User: What is the target, and where does the binder sit on it?

Model: It is a DUF2344 domain-containing protein from unclassified Candidatus Omnitrophota, possibly just one domain of it. The site spans an arginine-rich helix, a neighbouring strand and nearby loops. All structures and binding effects here are predicted by computation, not measured in a laboratory.

User: The binder is a 126-residue nanobody, numbered sequentially rather than by an antibody scheme.

Target: MGYAVSITFTKNGESRYISHLDLLRLFGRALRRAGVPFEVSKGFSKHPMISIKRALKLGIESENEEVKFILSKEMPAEEFKQRMQEQLPEGILIKQCQTKF

Starting binder: EVQLLESGGGEVQPGGSLRLSCAASGFTFSDYDMSWYRQAPGKQREWVSTIEPDGSIEYAESVKGRFTISRDNAKNTLYLQMSSLRAEDTAVYYCAAEKWDVRPGPTITLSIKNYWGQGTLVTVKP

Backbone model:
Amino acid sequence: MGYAVSITFTKNGESRYISHLDLLRLFGRALRRAGVPFEVSKGFSKHPMISIKRALKLGIESENEEVKFILSKEMPAEEFKQRMQEQLPEGILIKQCQTKF
Amino acid sequence: EVQLLESGGGEVQPGGSLRLSCAASGFTFSDYDMSWYRQAPGKQREWVSTIEPDGSIEYAESVKGRFTISRDNAKNTLYLQMSSLRAEDTAVYYCAAEKWDVRPGPTITLSIKNYWGQGTLVTVKP
């Protein structure tokens, strides 16, 4: 099944112009580089999903962007935050990270 | 049926070289991000390197300058040329293929399709 992790982050500098599609790809690559837990198996395996609410993320009432990840294995929130932050470009700063396990 | 079959692992002296190959079948190889991962005994799996369909390449800091990833789309094969090998490079090396797909809607979702090989053991003697 899946383990939900939500983060809030800032988009500053050049990063404020990144589209939702490009953000999803950026976060997907960061997950890969961070070594987020995947099942190690022969052949096909399940993989994490990443989601962003389109209408609520246009920043009208908040400067905080939000993204949700579905992991294949539990990970402590602080560890997830640290590993992901190391793989994100300048201008994308994770503010908060919450897990629901 | 999707298959990723790694080969080229073995024992090597420190400072030596090995070339890993990963033969792929059952999917459109040229459309996928192709990666190497490794897992040392008792440790978590670690990302090593990725080469994307457009030729973009990235390496983990621990292997930059020593490892070279490449792909041959005509042969559906991924390669990892390893040089200046160290004891800490000892691990089972896995080939992986990843494809990202976007689903539209009120919430925009990115799905990942992953395939994994069985691994090939690289041992760098003390």

Each design builds on the best so far, the reference, and displaces it only by ranking higher. What does p.Ile112Met/p.Asn114Met do?

Model: The pair is predicted to be harmless, and the start remains the reference. In the binder's CDR3, Ile112 only grazes target His47, and Asn114 target Phe38 and Gly43. Both methionines rest against target Phe38, but that added contact brings no evident advantage.

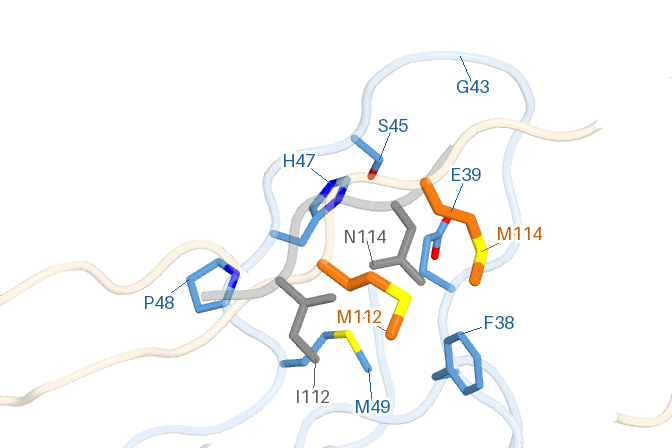
Replacements p.Ile112Met/p.Asn114Met near target Phe38 and His47, with old side chains gray, new ones orange and target residues blue. Here and below, any dashes link polar atoms that lie close in one sampled model; the text counts only contacts that most of the models share.

User: What about p.Leu110Trp, also in CDR3?

Model: Predicted affinity decreases. Binder Leu110 nestles against target Leu24 and Ile50 and makes a backbone hydrogen bond with the latter. The tryptophan design cannot be placed reliably; its double ring may be too bulky for this hydrophobic spot.

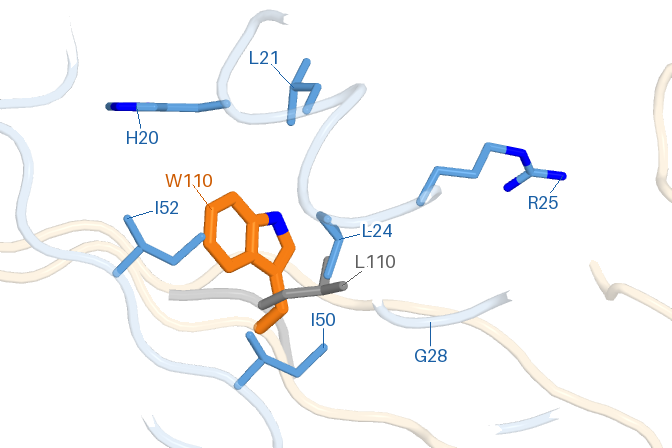
Replacement p.Leu110Trp beside target Leu24 and Ile50.

User: And p.Asp33Ala in CDR1?

Model: It is predicted to boost binding, and this design becomes the reference. Binder Asp33 lies against target Arg32 and forms a salt bridge with it, whereas alanine hardly reaches it. Losing contact does not explain a gain. Perhaps, with binder Glu52 and Glu98 already pairing with that arginine, a third carboxylate costs more in repulsion and lost hydration than it returns.

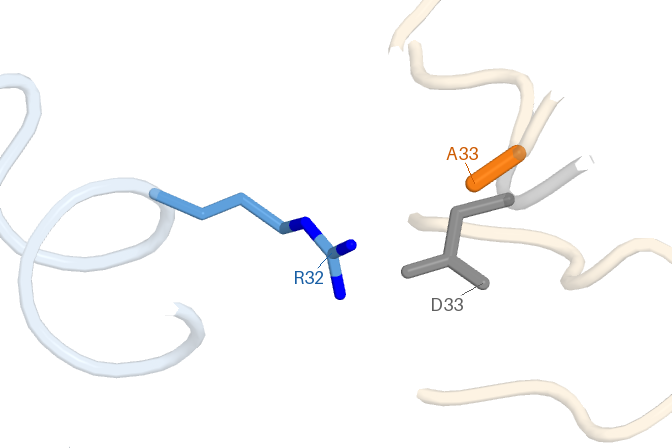
Replacement p.Asp33Ala next to target Arg32.

User: How does p.Glu98Gln/p.Leu110Tyr fare?

Model: It is predicted to be very harmful. At CDR3 position 98, the salt bridge to target Arg32 becomes a hydrogen bond. Binder Tyr110 keeps leucine's contacts and adds target Ile52, while binder Trp100 shifts from target Arg25 and Arg29 to Leu24 and Ile50. Lost charge, crowding or both could be responsible.

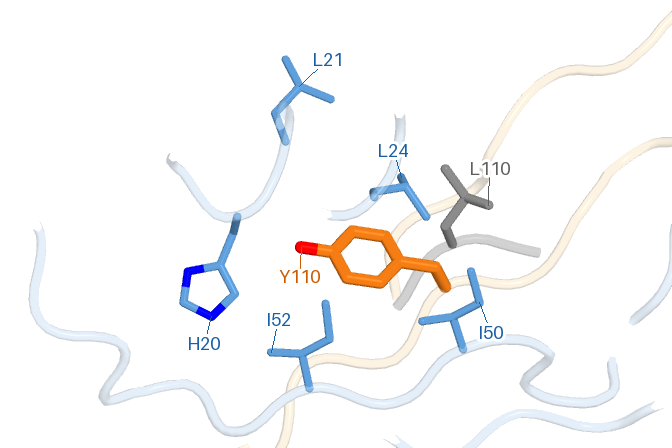
Replacement p.Leu110Tyr among target Leu24, Ile50 and Ile52.

User: What happens with p.Ser111Val?

Model: Predicted affinity increases, so valine joins Ala33 in the reference. Serine at this CDR3 position only brushes target Pro48 and Met49, while valine sits against Met49. Binder Thr109 gains a hydrogen bond to target Ser51, though binder Trp47 loses contact with target Arg32. Valine is hydrophobic and favors extended backbones, which plausibly suits a segment running alongside a target strand.

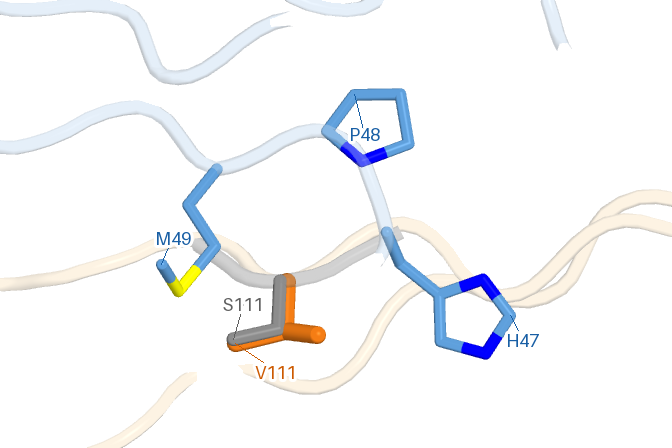
Replacement p.Ser111Val near target His47, Pro48 and Met49.

User: What does p.Ile108Leu/p.Ile112Met do?

Model: It is predicted to diminish binding. Binder Leu108 keeps isoleucine's contacts with target His20, Leu24 and Ile52 but trades Arg54 for Leu21. Binder Met112 still holds target Pro48 but lacks the backbone hydrogen bond to His47. Amid some new packing elsewhere, binder Tyr37 loses its hydrogen bond to the backbone of target Arg32. Neither replacement can be blamed alone.

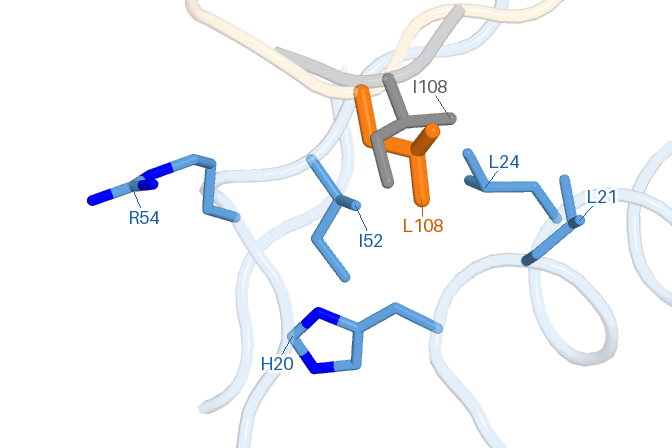
Replacement p.Ile108Leu among target His20, Leu21, Leu24 and Arg54.

User: And p.Leu110Asn?

Model: Predicted affinity decreases sharply. No dependable binding geometry emerges, so the new contacts are unknown. Asparagine is close to leucine in size but polar, suggesting that target Leu24 and Ile50 need a hydrophobic partner as well as one that fits.

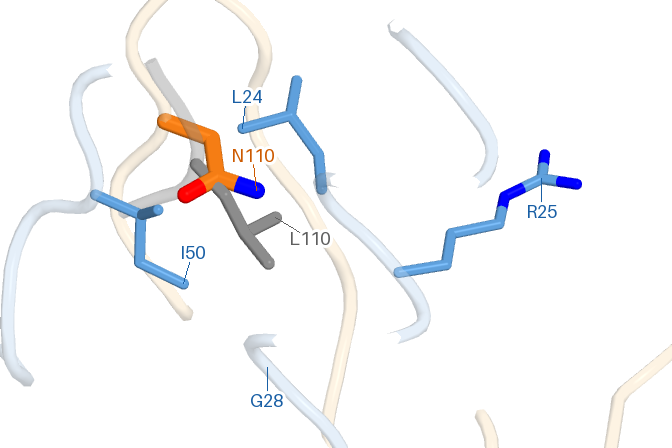
Replacement p.Leu110Asn beside target Leu24, Gly28 and Ile50.

User: How about p.Glu98His/p.Thr107Ile?

Model: Together they are predicted to destabilize the complex severely. In the reference, binder Glu98 pairs with target Arg32, and binder Thr107 leans on target Ser51. This design's placement is uncertain. Mostly neutral histidine could not keep the salt bridge, but the isoleucine may also contribute.

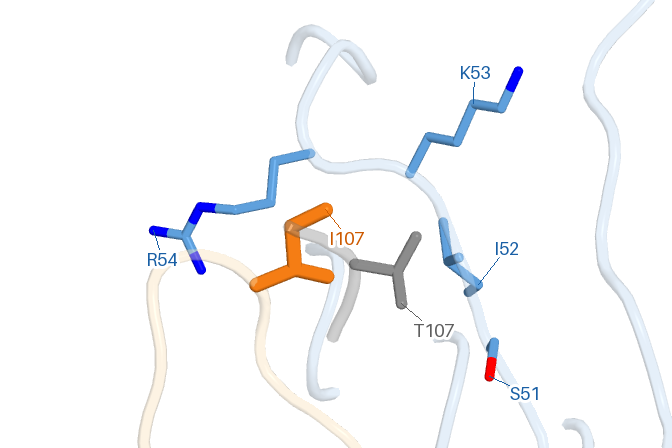
Replacement p.Thr107Ile, overlaid on the earlier design's pose, near target Ser51 and Lys53.

User: What is the effect of p.Ile112Tyr?

Model: It is predicted to be highly harmful. Binder Ile112 rests on target Pro48, with backbone hydrogen bonds to Pro48 and His47. Tyrosine gives no trustworthy arrangement; its long ring and polar hydroxyl may not fit where the chains run so close.

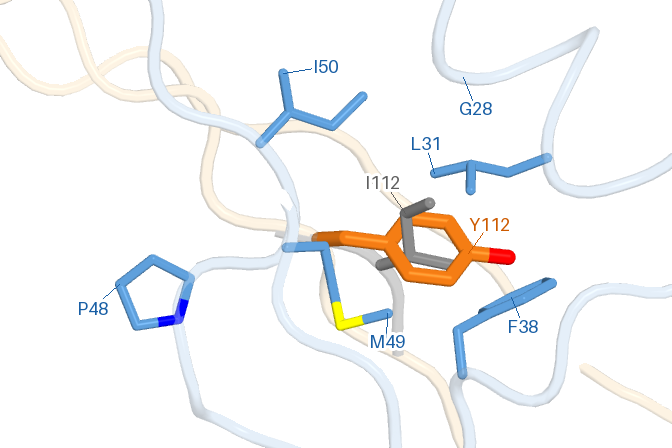
Replacement p.Ile112Tyr among target Leu31, Phe38 and Pro48.

User: What about p.Thr50Gly in CDR2?

Model: This is predicted to diminish binding greatly. Binder Thr50 lies against target Arg32, and the glycine design has no reliable placement. Removing the side chain probably takes away support for that arginine and may loosen the binder's backbone.

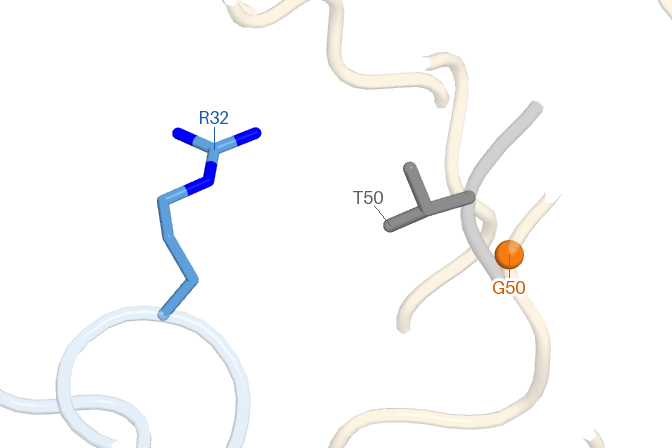
Replacement p.Thr50Gly beside target Arg32.

User: And p.Glu52Lys, in the same loop?

Model: Predicted affinity decreases steeply. Binder Glu52 forms a salt bridge with target Arg32. The lysine's contacts cannot be read with confidence, but reversing the charge would be expected to turn attraction into repulsion.

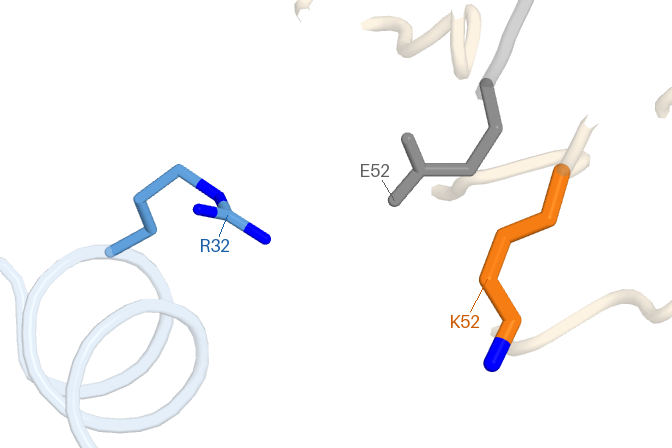
Replacement p.Glu52Lys near target Arg32.

User: How does p.Tyr115Phe fare?

Model: It is predicted to be harmless, leaving the reference as it is. Neither ring at this CDR3 position makes lasting contact with the target, so the hydroxyl seems to matter little.

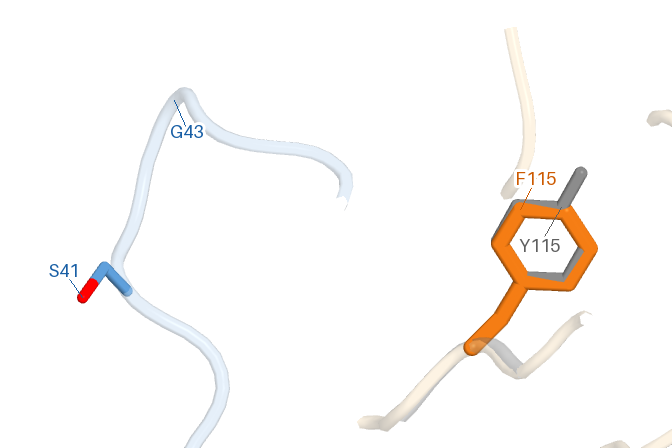
Replacement p.Tyr115Phe with target Ser41 and Gly43.

User: What happens with p.Val102Ile/p.Ile108Ala?

Model: The pair is predicted to be helpful, and both CDR3 replacements enter the reference. Binder Val102 touches target Leu21, whereas Ile102 lies against target Arg25. Binder Ala108 gives up packing with target His20, Leu24 and Arg54 but keeps the backbone hydrogen bond to Ile52. The loop may settle better with its bulk redistributed, though the contacts offer no clear explanation and the credit cannot be divided.

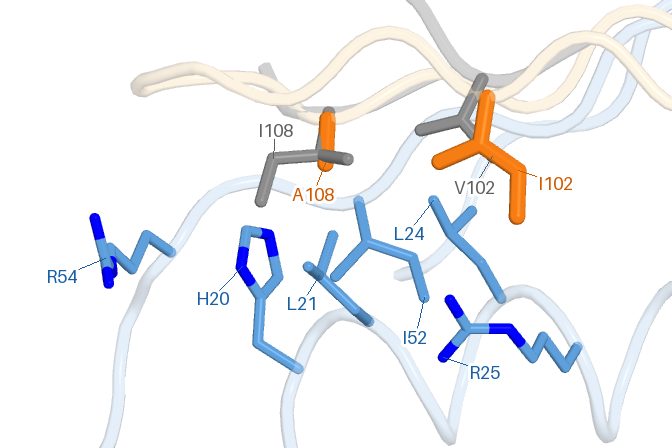
Replacements p.Val102Ile/p.Ile108Ala near target Leu21, Arg25 and Ile52.

User: What does p.Ile112Gln do?

Model: It is predicted to destabilize the complex greatly. Isoleucine's packing and backbone hydrogen bond with target Pro48 disappear, and glutamine only skims that loop. Binder Lys113 also loses target His47, and binder Tyr37 its bond to target Arg32. Gains elsewhere, including a salt bridge from binder Glu52 to target Arg29, do not compensate. A polar amide seems poorly suited to seating this stretch of CDR3.

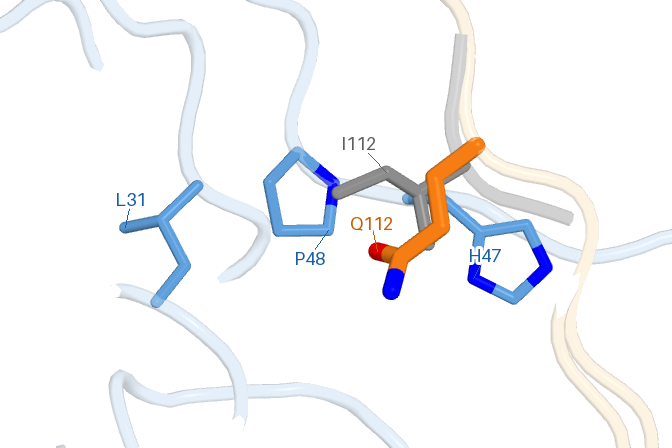
Replacement p.Ile112Gln near target Leu31, His47 and Pro48.

User: And p.Glu98Lys?

Model: A large decrease in affinity is predicted. Binder Glu98's salt bridge to target Arg32 is no longer possible, and no convincing bound arrangement appears. Lysine probably repels the arginine. This single replacement supports the idea that lost negative charge also mattered in the glutamine and histidine designs.

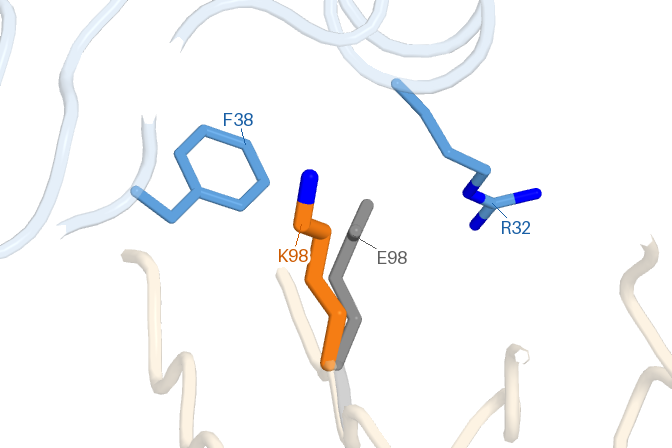
Replacement p.Glu98Lys, overlaid on the earlier design's pose, near target Arg32 and Phe38.

User: How about p.Trp100Glu/p.Ile112Met?

Model: The combination is predicted to be very harmful. In CDR3, Trp100 covers Arg25, Gly28 and Arg29 on the target helix, while glutamate scarcely reaches Arg25 and Arg32. Binder Met112 retains the contacts with target Pro48 and adds a backbone bond to His47. That points toward the missing ring, without isolating it: an acid may be no substitute for broad packing, even among arginines.

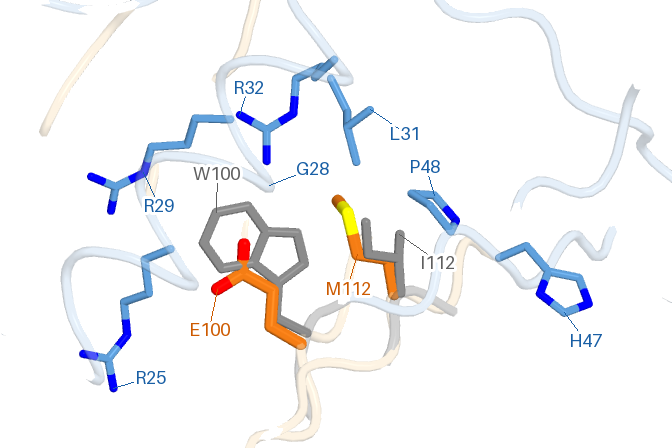
Replacements p.Trp100Glu/p.Ile112Met near target Arg25, Gly28, Arg29 and Pro48.

User: What is the effect of p.Ala108Tyr/p.Leu110Val?

Model: It is predicted to diminish binding sharply. Binder Tyr108 adds packing with target His20 and Arg54, and binder Val110 keeps leucine's partners while adding a backbone bond to target Met49. Binder Thr109 loses its hydrogen bond to target Ser51, but the contacts hardly explain so large a drop. Tyrosine could be too big, or valine too short.

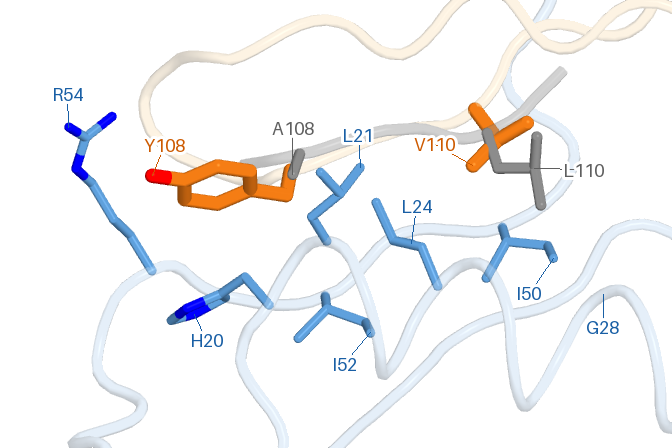
Replacements p.Ala108Tyr/p.Leu110Val among target His20, Leu24, Ile50 and Arg54.

User: And p.Ala108Arg?

Model: This is predicted to destabilize the complex strongly. Binder Ala108 holds target Ile52 through its backbone, and the arginine design cannot be positioned with confidence. A long, positive side chain may be unwelcome beside target Leu24 and Arg54.

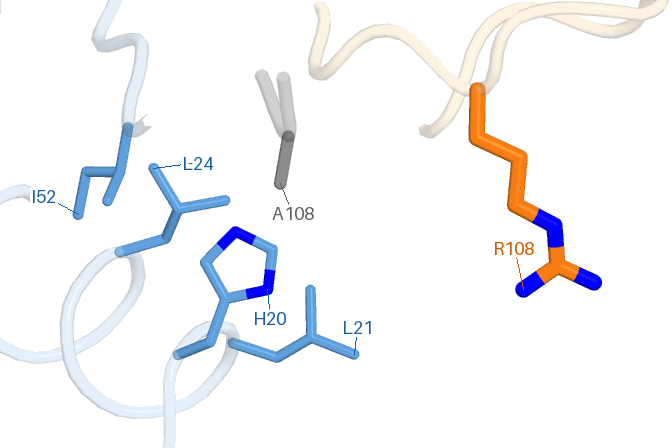
Replacement p.Ala108Arg, overlaid on the earlier design's pose, near target His20, Leu24 and Ile52.

User: What about p.Trp100Gln/p.Val111Ile?

Model: Predicted affinity decreases. Binder Gln100 keeps contact with target Gly28 but loses tryptophan's reach to Arg25 and Arg29. Binder Ile111, although larger than valine, only brushes target Met49. Both positions lose packing, so either could be responsible.

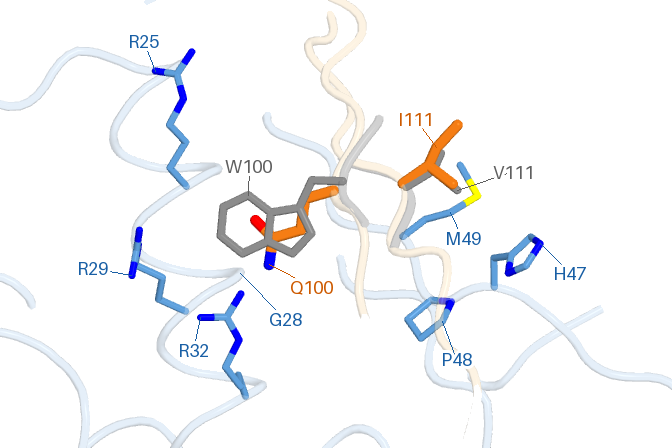
Replacements p.Trp100Gln/p.Val111Ile near target Arg25, Gly28, Arg29 and Met49.

User: Which design ranks highest overall?

Model: The one carrying p.Asp33Ala/p.Val102Ile/p.Ile108Ala/p.Ser111Val. It is predicted to bind far better than the start, with moderate confidence in its modelled interface.

Final binder: EVQLLESGGGEVQPGGSLRLSCAASGFTFSDYAMSWYRQAPGKQREWVSTIEPDGSIEYAESVKGRFTISRDNAKNTLYLQMSSLRAEDTAVYYCAAEKWDIRPGPTATLVIKNYWGQGTLVTVKP

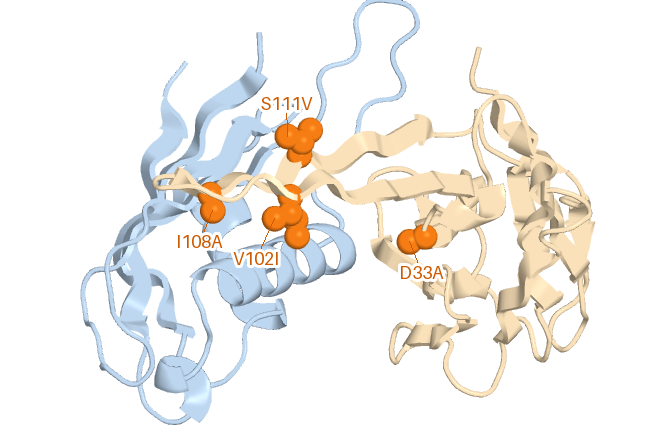
The whole final complex, with the target pale blue, the binder pale orange and side chains that differ from the start as orange spheres.

User: What does this target want from a binder?

Model: On the helix, the predictions favor surrounding target Arg32 with binder Glu52 and Glu98 for charge and Thr50 for packing, with alanine rather than another acid at position 33. A broad ring at binder position 100 also appears preferred, though Trp100 is only ever replaced alongside another residue. Binder Glu58 and the framework, including Tyr37 and Trp47, add modelled contacts that no replacement tests.

Along the strand, the predictions favor backbone pairing with CDR3, supported by modest hydrophobic side chains: leucine at binder position 110, valine at 111 and isoleucine at 112, where methionine is tolerated in one pairing. Alanine at 108 is favored together with isoleucine at 102.

They argue against positive charge at binder positions 52, 98 and 108, glycine at 50, and polar amides or large aromatic rings at 110 and 112.